User: The target is a DUF4279 domain-containing protein from Erysipelotrichaceae, possibly just one domain of it.

Target sequence: MEDSGICSLIIKGENLNFKKIEKVIGIESTQKFEKGKIVSKVIGKIEFDLIRFDIKVDKGESPNNALNKLADTLLESKDFLKKNKDVYDIYLNCYIQSDYAQVNYVISSEVIKKISLLDLNLKISLLSWGGAELD

Starting nanobody, numbered sequentially like the target: QVQLVESGGGLVQSGDSLRLSCTASGRSFNDVLMGWYRQAPGKRRELVADILVGGKTDYADSVKGRFTISRDNTKDTVYLQMNSLKPEDTAVYYCNALNALTEIPYWGKGTQVTVSS

Predicted structure:
């Protein structure tokens, strides 16, 4: 499989305690953004805190493997996530990019069950540019 | 709104090196995944290399050991160092990025690399 991507836990909100979140999740975050930081001339100031935990979908690997790793890590923290989901915007993201016009994935029943126990939305984002036969 | 601008392409001879750069205009420090893709005539656009904001990289098998992707978060720039170029590396090279805040992906317009034998 020549697809690649990233699977992520995203937490957005006000006054996030980044170090506490990292300790509860049990891994270092990939990226953190503080409310009020200027991100660009066009976008201006960020209006919220954001912390993200990313697992790269390696070339030739299934997004199911990355989702499984992420879910396993997060199950230890499910009570924290459930308690805070009404205060913060918390979701899983699966971003996949492909040079094929048609992409097929299996998300296993085991991974679906783990995600269901976390009680988090899963956002799926696919960028596919399709192969051009005659270019 | 956001544009990726590639530079550094050109015509070189087999065995030469080139360094491509890609800069996001109007943005800084907020792309979580950046990468280089290439498309040769009559072929699909394929992944060459990508890099996560934390530094983890991946490479196409055909370029491992010859190409190196890196990023400079202070300049919001990703680079592709291409060593030991072969005629088979001839393609248009495209930069791609995924924004960490908006989660919207975007592409550059490409830069031509031509490697003569």

Advisor: Every structure and binding outcome here is computed, and none comes from a measurement.

User: The binder's Arg27, in CDR1, only grazes the target's Val39, Ser40 and Ile43. Does Arg27Ile improve or worsen binding?

Advisor: It sharply worsens predicted binding, so the starting design remains the parent. The variant has no reliable docked position. Such light contacts don't explain the loss, though a branched hydrophobic residue may disturb the loop.

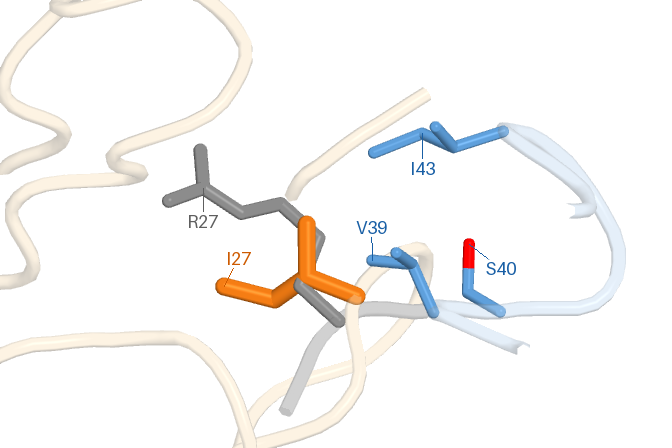
Arg27Ile near the target's Val39, Ser40 and Ile43, with the old side chain gray, the new one orange and target residues blue. Each close-up shows one of several predicted models, with close polar atoms joined by dashes; the text counts only contacts that most of the models share.

User: In the binder's CDR3, Glu103 packs against and hydrogen-bonds to the target's Tyr91, and forms a salt bridge with Lys123. Is Glu103Asp a gain-of-binding variant?

Advisor: No, predicted binding is about neutral, and the parent stays. The shorter aspartate gives up those partners and pairs with the target's Arg52, so one salt bridge probably makes up for the other.

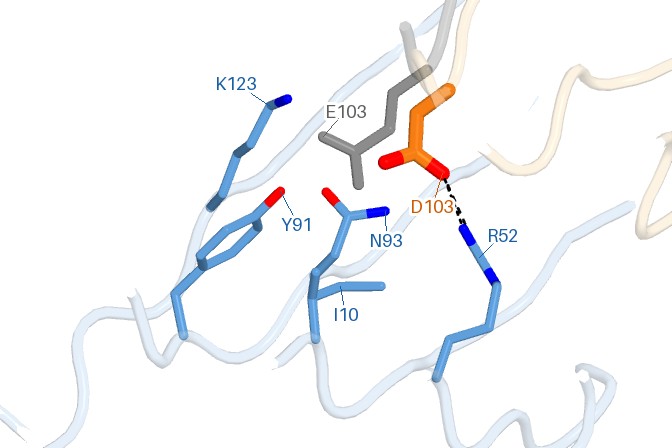
Glu103Asp with the target's Ile10, Arg52, Tyr91, Asn93 and Lys123.

User: The binder's Leu98, also in CDR3, rests on the target's Ile6 and Tyr95. With Leu98Ile, does the binder become less sticky?

Advisor: No, it is predicted to be about equally sticky, and the substitution isn't kept. Isoleucine loses Ile6 but holds Tyr95, which seems to be enough in this parent.

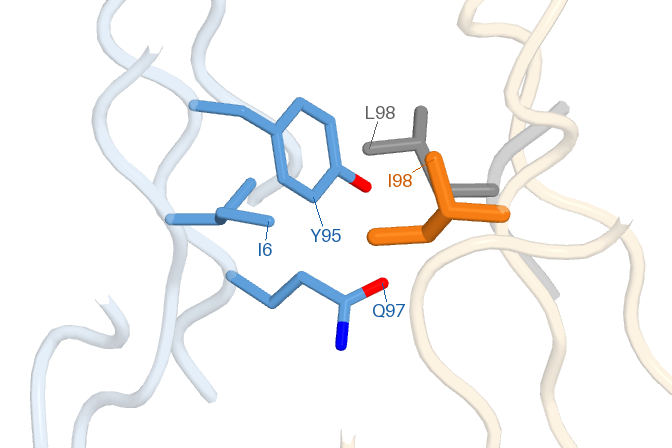
Leu98Ile with the target's Ile6, Tyr95 and Gln97.

User: The binder's Phe29, in CDR1, brushes the target's Gln31. Its CDR2 residue Asp58 salt-bridges the target's Lys56, packs on Lys59 and hydrogen-bonds to that residue's backbone, and sits near the target's like-charged Asp58. Before I order Phe29Ile + Asp58Asn, does it hurt binding?

Advisor: Yes, predicted binding suffers badly, and both are dropped. No convincing complex emerges. Losing the charge that pairs with the target's Lys56 may outweigh any relief from repulsion, but the missing aromatic ring could equally be responsible.

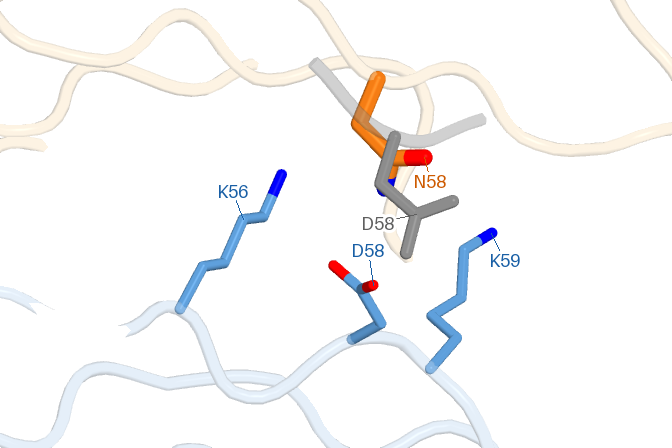
Asp58Asn with the target's Lys56, Asp58 and Lys59.

User: The binder's Gly54, in CDR2, makes no consistent contact with the target. Is binding better or worse with Gly54Thr?

Advisor: It is predicted to be better, and this design becomes the parent. Threonine lightly touches the target's Thr30, and the binder's Asp50 gains a hydrogen bond to the target's Ser4. The direct contact is small, so the benefit may come from steadying a flexible loop.

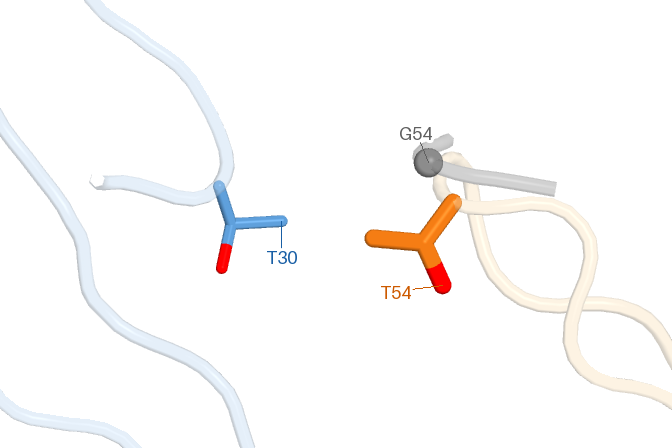
Gly54Thr beside the target's Thr30.

User: The binder's Glu103 now hydrogen-bonds to the target's Tyr91 and Asn93 and salt-bridges Lys123. Should Glu103His count as a gain of binding?

Advisor: No, the predicted loss is large, so the parent stands. Histidine packs against and hydrogen-bonds to the target's Arg52, but makes no salt bridge. Elsewhere, the binder's Arg44 shifts from the target's Gly131 to Asp99. With arginine and lysine nearby, position 103 probably needs the negative charge that glutamate and aspartate share.

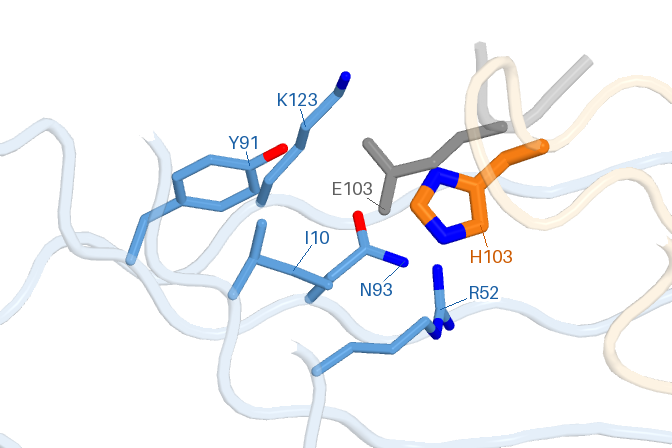
Glu103His with the target's Ile10, Arg52, Tyr91, Asn93 and Lys123.

User: The binder's Leu98 still lies against the target's Ile6 and Tyr95. Does Leu98Trp make it less sticky?

Advisor: Yes, much less sticky in the prediction, and leucine stays. Tryptophan packs on the target's Arg52 and Tyr95, and the binder's Thr102 reaches Ile43. However, the binder loses hydrogen bonds from its Ala100 backbone to the target's Arg52 and from its Glu103 to Asn93. The bulky ring likely pushes CDR3 out of place.

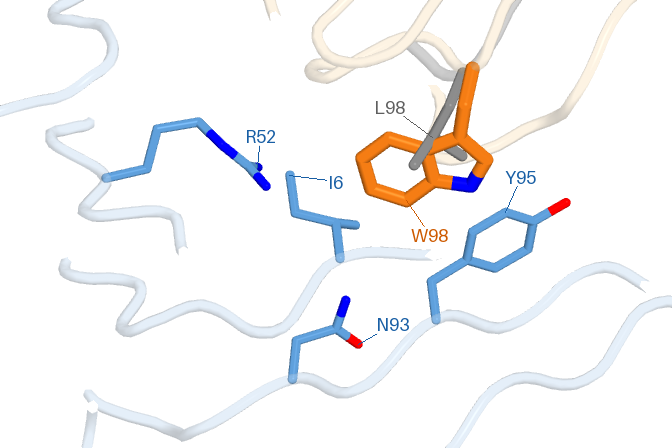
Leu98Trp with the target's Ile6, Arg52, Asn93 and Tyr95.

User: In the binder's CDR1, Asn30 packs on the target's Phe33, while Leu33 just skims Ser4 and Lys56. Would Asn30Met + Leu33Ser hurt binding?

Advisor: Yes, predicted binding drops steeply, and neither is kept. The binder finds no dependable placement. Serine may remove hydrophobic support for the loop, or methionine may fit poorly, but their effects can't be separated.

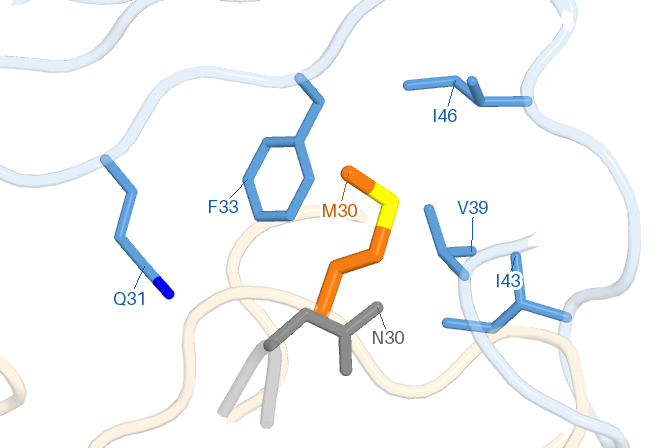
Asn30Met, with the variant laid onto the earlier design's pose, near the target's Gln31, Phe33, Val39, Ile43 and Ile46.

User: The binder's CDR2 residues Leu52 and Lys56 both pack on the target's Lys56, and the binder's lysine also salt-bridges the target's Asp58. Does Leu52Val + Lys56Tyr improve or worsen binding?

Advisor: It improves predicted binding, and the pair joins Thr54 in the new parent. Valine keeps the contact with the target's Lys56, while tyrosine packs on that lysine and Asp58 and hydrogen-bonds to the aspartate. The binder's Leu33, Arg44 and Leu47 gain packing on the target's Lys56, Asp99 and Lys59, respectively. Its Val32 leaves the target's Ile6, and its Asp61 loses a salt bridge to Lys59. Replacing a lysine that faces another lysine plausibly eases repulsion, though neither substitution can be credited alone.

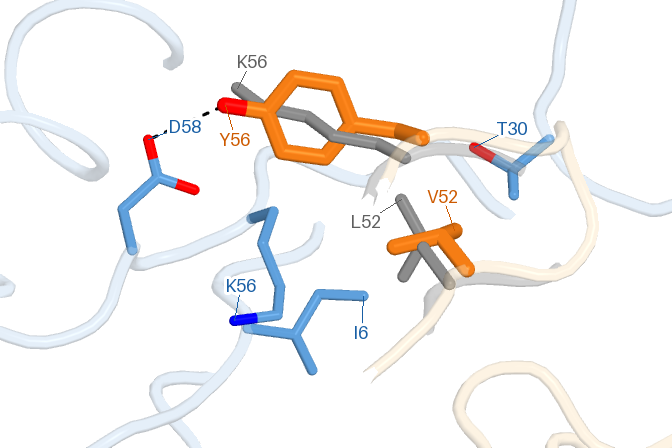
Leu52Val + Lys56Tyr with the target's Ile6, Thr30, Lys56 and Asp58.

User: In this parent, the binder's Leu98 packs on the target's Tyr95. Does Leu98Gly gain binding?

Advisor: No, it is predicted to lose a great deal, and the parent is unchanged. No trustworthy binding arrangement appears. Glycine leaves no side chain to cover the tyrosine and probably loosens CDR3 too.

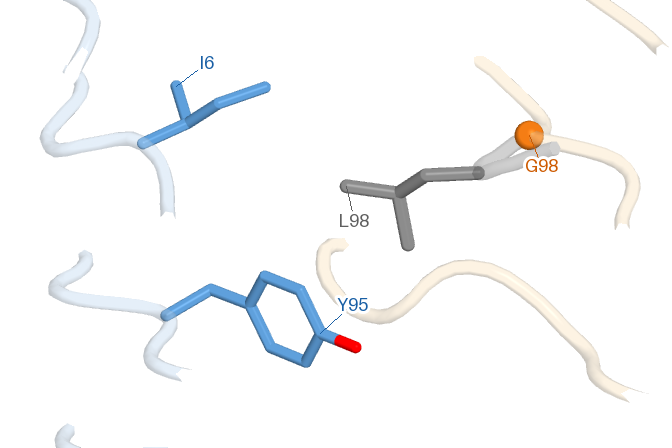
Leu98Gly with the target's Ile6 and Tyr95.

User: The binder's Glu103 still bonds with the target's Tyr91, Asn93 and Lys123. Does Glu103Asp make the current parent less sticky?

Advisor: No, it is predicted to become stickier, and Asp103 is carried forward. Aspartate again salt-bridges the target's Arg52. In the binder's CDR1, Phe29 now packs on the target's Phe33 and Val39, while Asn30 trades Phe33 for a backbone hydrogen bond to Gln31. This substitution is neutral in the starting design, so the altered CDR2 may let the binder settle differently around the same salt bridge.

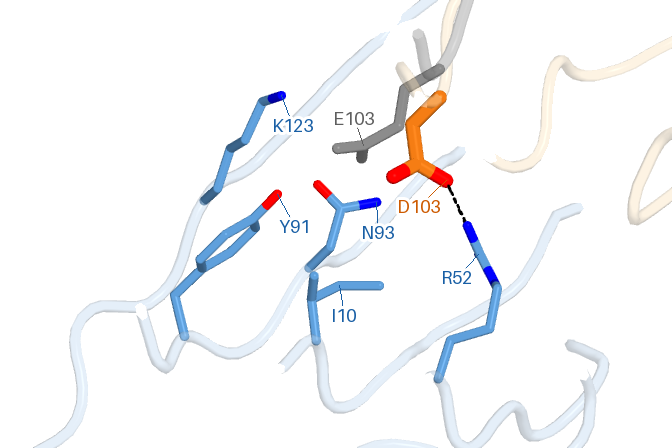
Glu103Asp in the later parent, with the target's Ile10, Arg52, Tyr91, Asn93 and Lys123.

User: The binder's Arg27 makes only glancing contact with the target's Val39 and Ser40. Before I order Arg27Leu, does it hurt binding?

Advisor: Yes, predicted binding suffers severely, so arginine stays. As with isoleucine, the complex can't be placed with confidence. The contacts offer little explanation, but both results suggest that an aliphatic side chain can't replace this long, charged one.

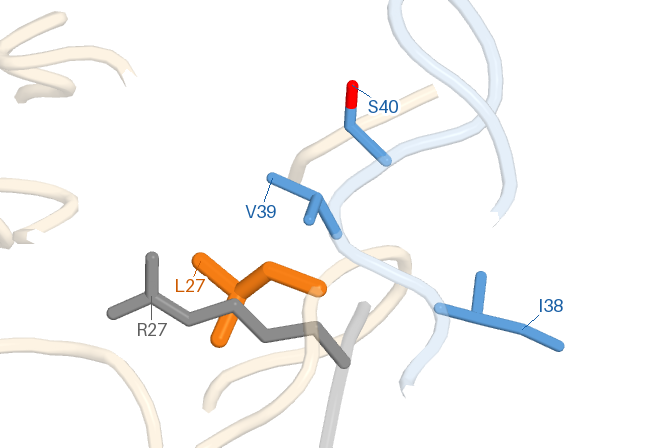
Arg27Leu with the target's Ile38, Val39 and Ser40.

User: The binder's Val53, in CDR2, sits against the target's Gln31. Which way does Val53Ile move binding?

Advisor: It worsens predicted binding, and valine is retained. Isoleucine still touches Gln31, but the binder's Ser28 loses its backbone-to-backbone hydrogen bond with the target's Val39, and its Phe29 comes off Phe33. The extra bulk may nudge neighboring CDR1 away.

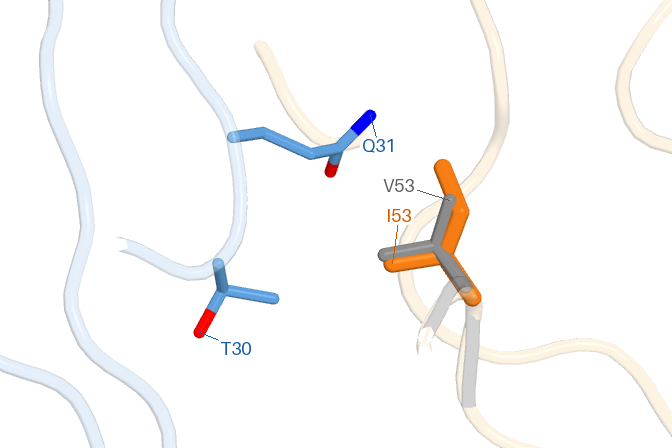
Val53Ile with the target's Thr30 and Gln31.

User: The binder's Asp31, in CDR1, scarcely reaches the target's Gln31, and its Ile104, in CDR3, has no lasting contact. Is Asp31Phe + Ile104Thr a gain-of-binding variant?

Advisor: No, predicted binding is essentially neutral, and the parent stays. Phenylalanine only grazes Gln31, and threonine makes no steady contact. The binder's Phe29 moves from the target's Phe33 to Ile43, while its Asn30 returns to Phe33. Backbone hydrogen bonds from its Ser28 to the target's Val39 and its Arg45 to Trp129 disappear. These gains and losses seem to cancel.

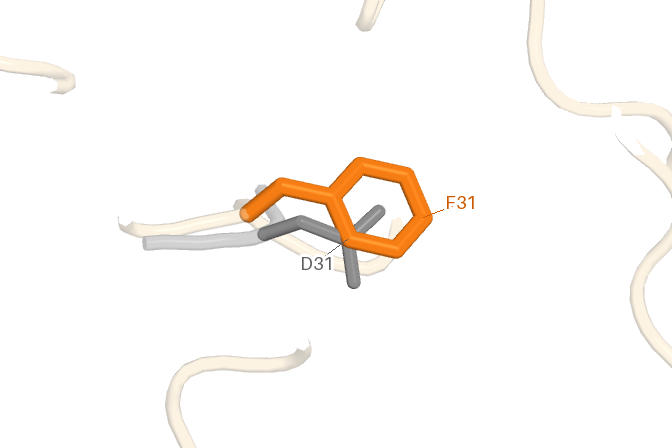
Asp31Phe, with no target residue close enough to be drawn.

User: The binder's Phe29 lies on the target's Phe33 and Val39. Its Ala100, in CDR3, also packs on Phe33 and makes a backbone hydrogen bond to Arg52. With Phe29Ile + Ala100Gly, is the binder less sticky?

Advisor: Yes, far less sticky by prediction, and both are discarded. Isoleucine merely brushes the target's Gln31 and Lys37, and glycine keeps only the bond to Arg52. The binder's Val32 picks up Gln31, but its Ser28 and Arg45 lose their backbone bonds to the target's Val39 and Trp129. Both substitutions strip packing from the target's Phe33, a likely cause, though their shares are unknown.

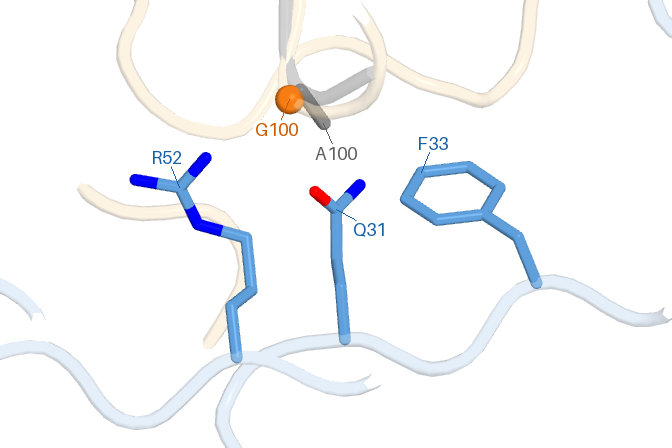
Ala100Gly with the target's Gln31, Phe33 and Arg52.

User: The binder's Leu98 continues to rest on the target's Tyr95. Does Leu98Ile hurt binding in this parent?

Advisor: Yes, predicted binding suffers, so leucine remains. Isoleucine keeps Tyr95 and the binder's Asp50 regains its hydrogen bond to the target's Ser4, but its framework Trp107 loses Leu127. Branching closer to the backbone, tolerated in the starting design, may fit less well in this adjusted interface.

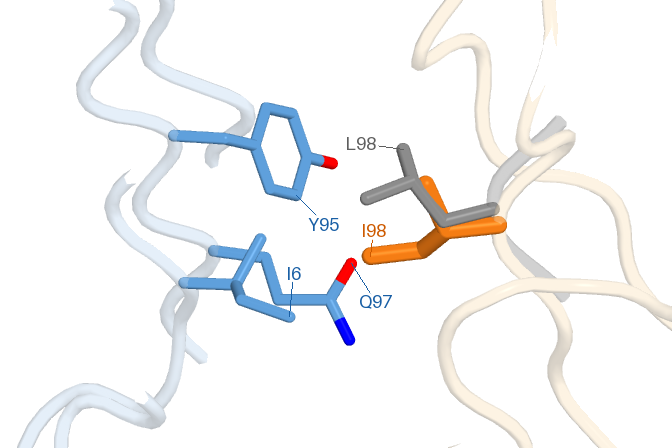
Leu98Ile in the later parent, with the target's Ile6, Tyr95 and Gln97.

User: Which design is best overall, and what does this target want?

Advisor: The best carries Leu52Val + Gly54Thr + Lys56Tyr + Glu103Asp. It is predicted to bind far better than the start, with moderate confidence in the modelled interface.

Final sequence: QVQLVESGGGLVQSGDSLRLSCTASGRSFNDVLMGWYRQAPGKRRELVADIVVTGYTDYADSVKGRFTISRDNTKDTVYLQMNSLKPEDTAVYYCNALNALTDIPYWGKGTQVTVSS

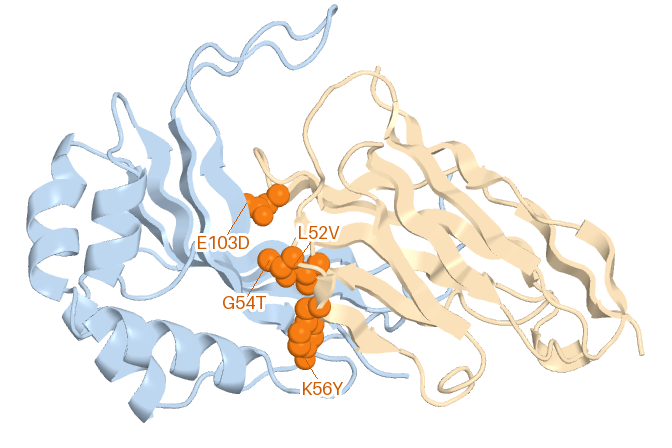
The whole final complex, with the target pale blue, the binder pale orange and side chains that differ from the start as orange spheres.

In the binder's CDR3, the predictions favor an acid at 103, with aspartate facing the target's Arg52, and leucine at 98 against Tyr95. The binder's Phe29, Ala100 and Leu101 cover the target's Phe33, while its Ser28 hydrogen-bonds to the backbone of Ile38 and Val39.

In CDR2, they favor valine at 53 and threonine at 54, beside the target's Gln31 and Thr30. Val52 and Tyr56 are favored as a pair around the target's Lys56, which also forms salt bridges with the binder's Asp50 and Asp58. The binder's framework residues Tyr37, Arg45 and Trp107 pack on the target's Trp129, though no design varies them.

The predictions argue against isoleucine or leucine in place of the binder's Arg27, histidine at 103, extra bulk at 53, and much larger or smaller residues at 98. They also disfavor the paired substitutions that remove its Phe29 or Leu33. Even a conservative substitution can fare differently once the parent changes.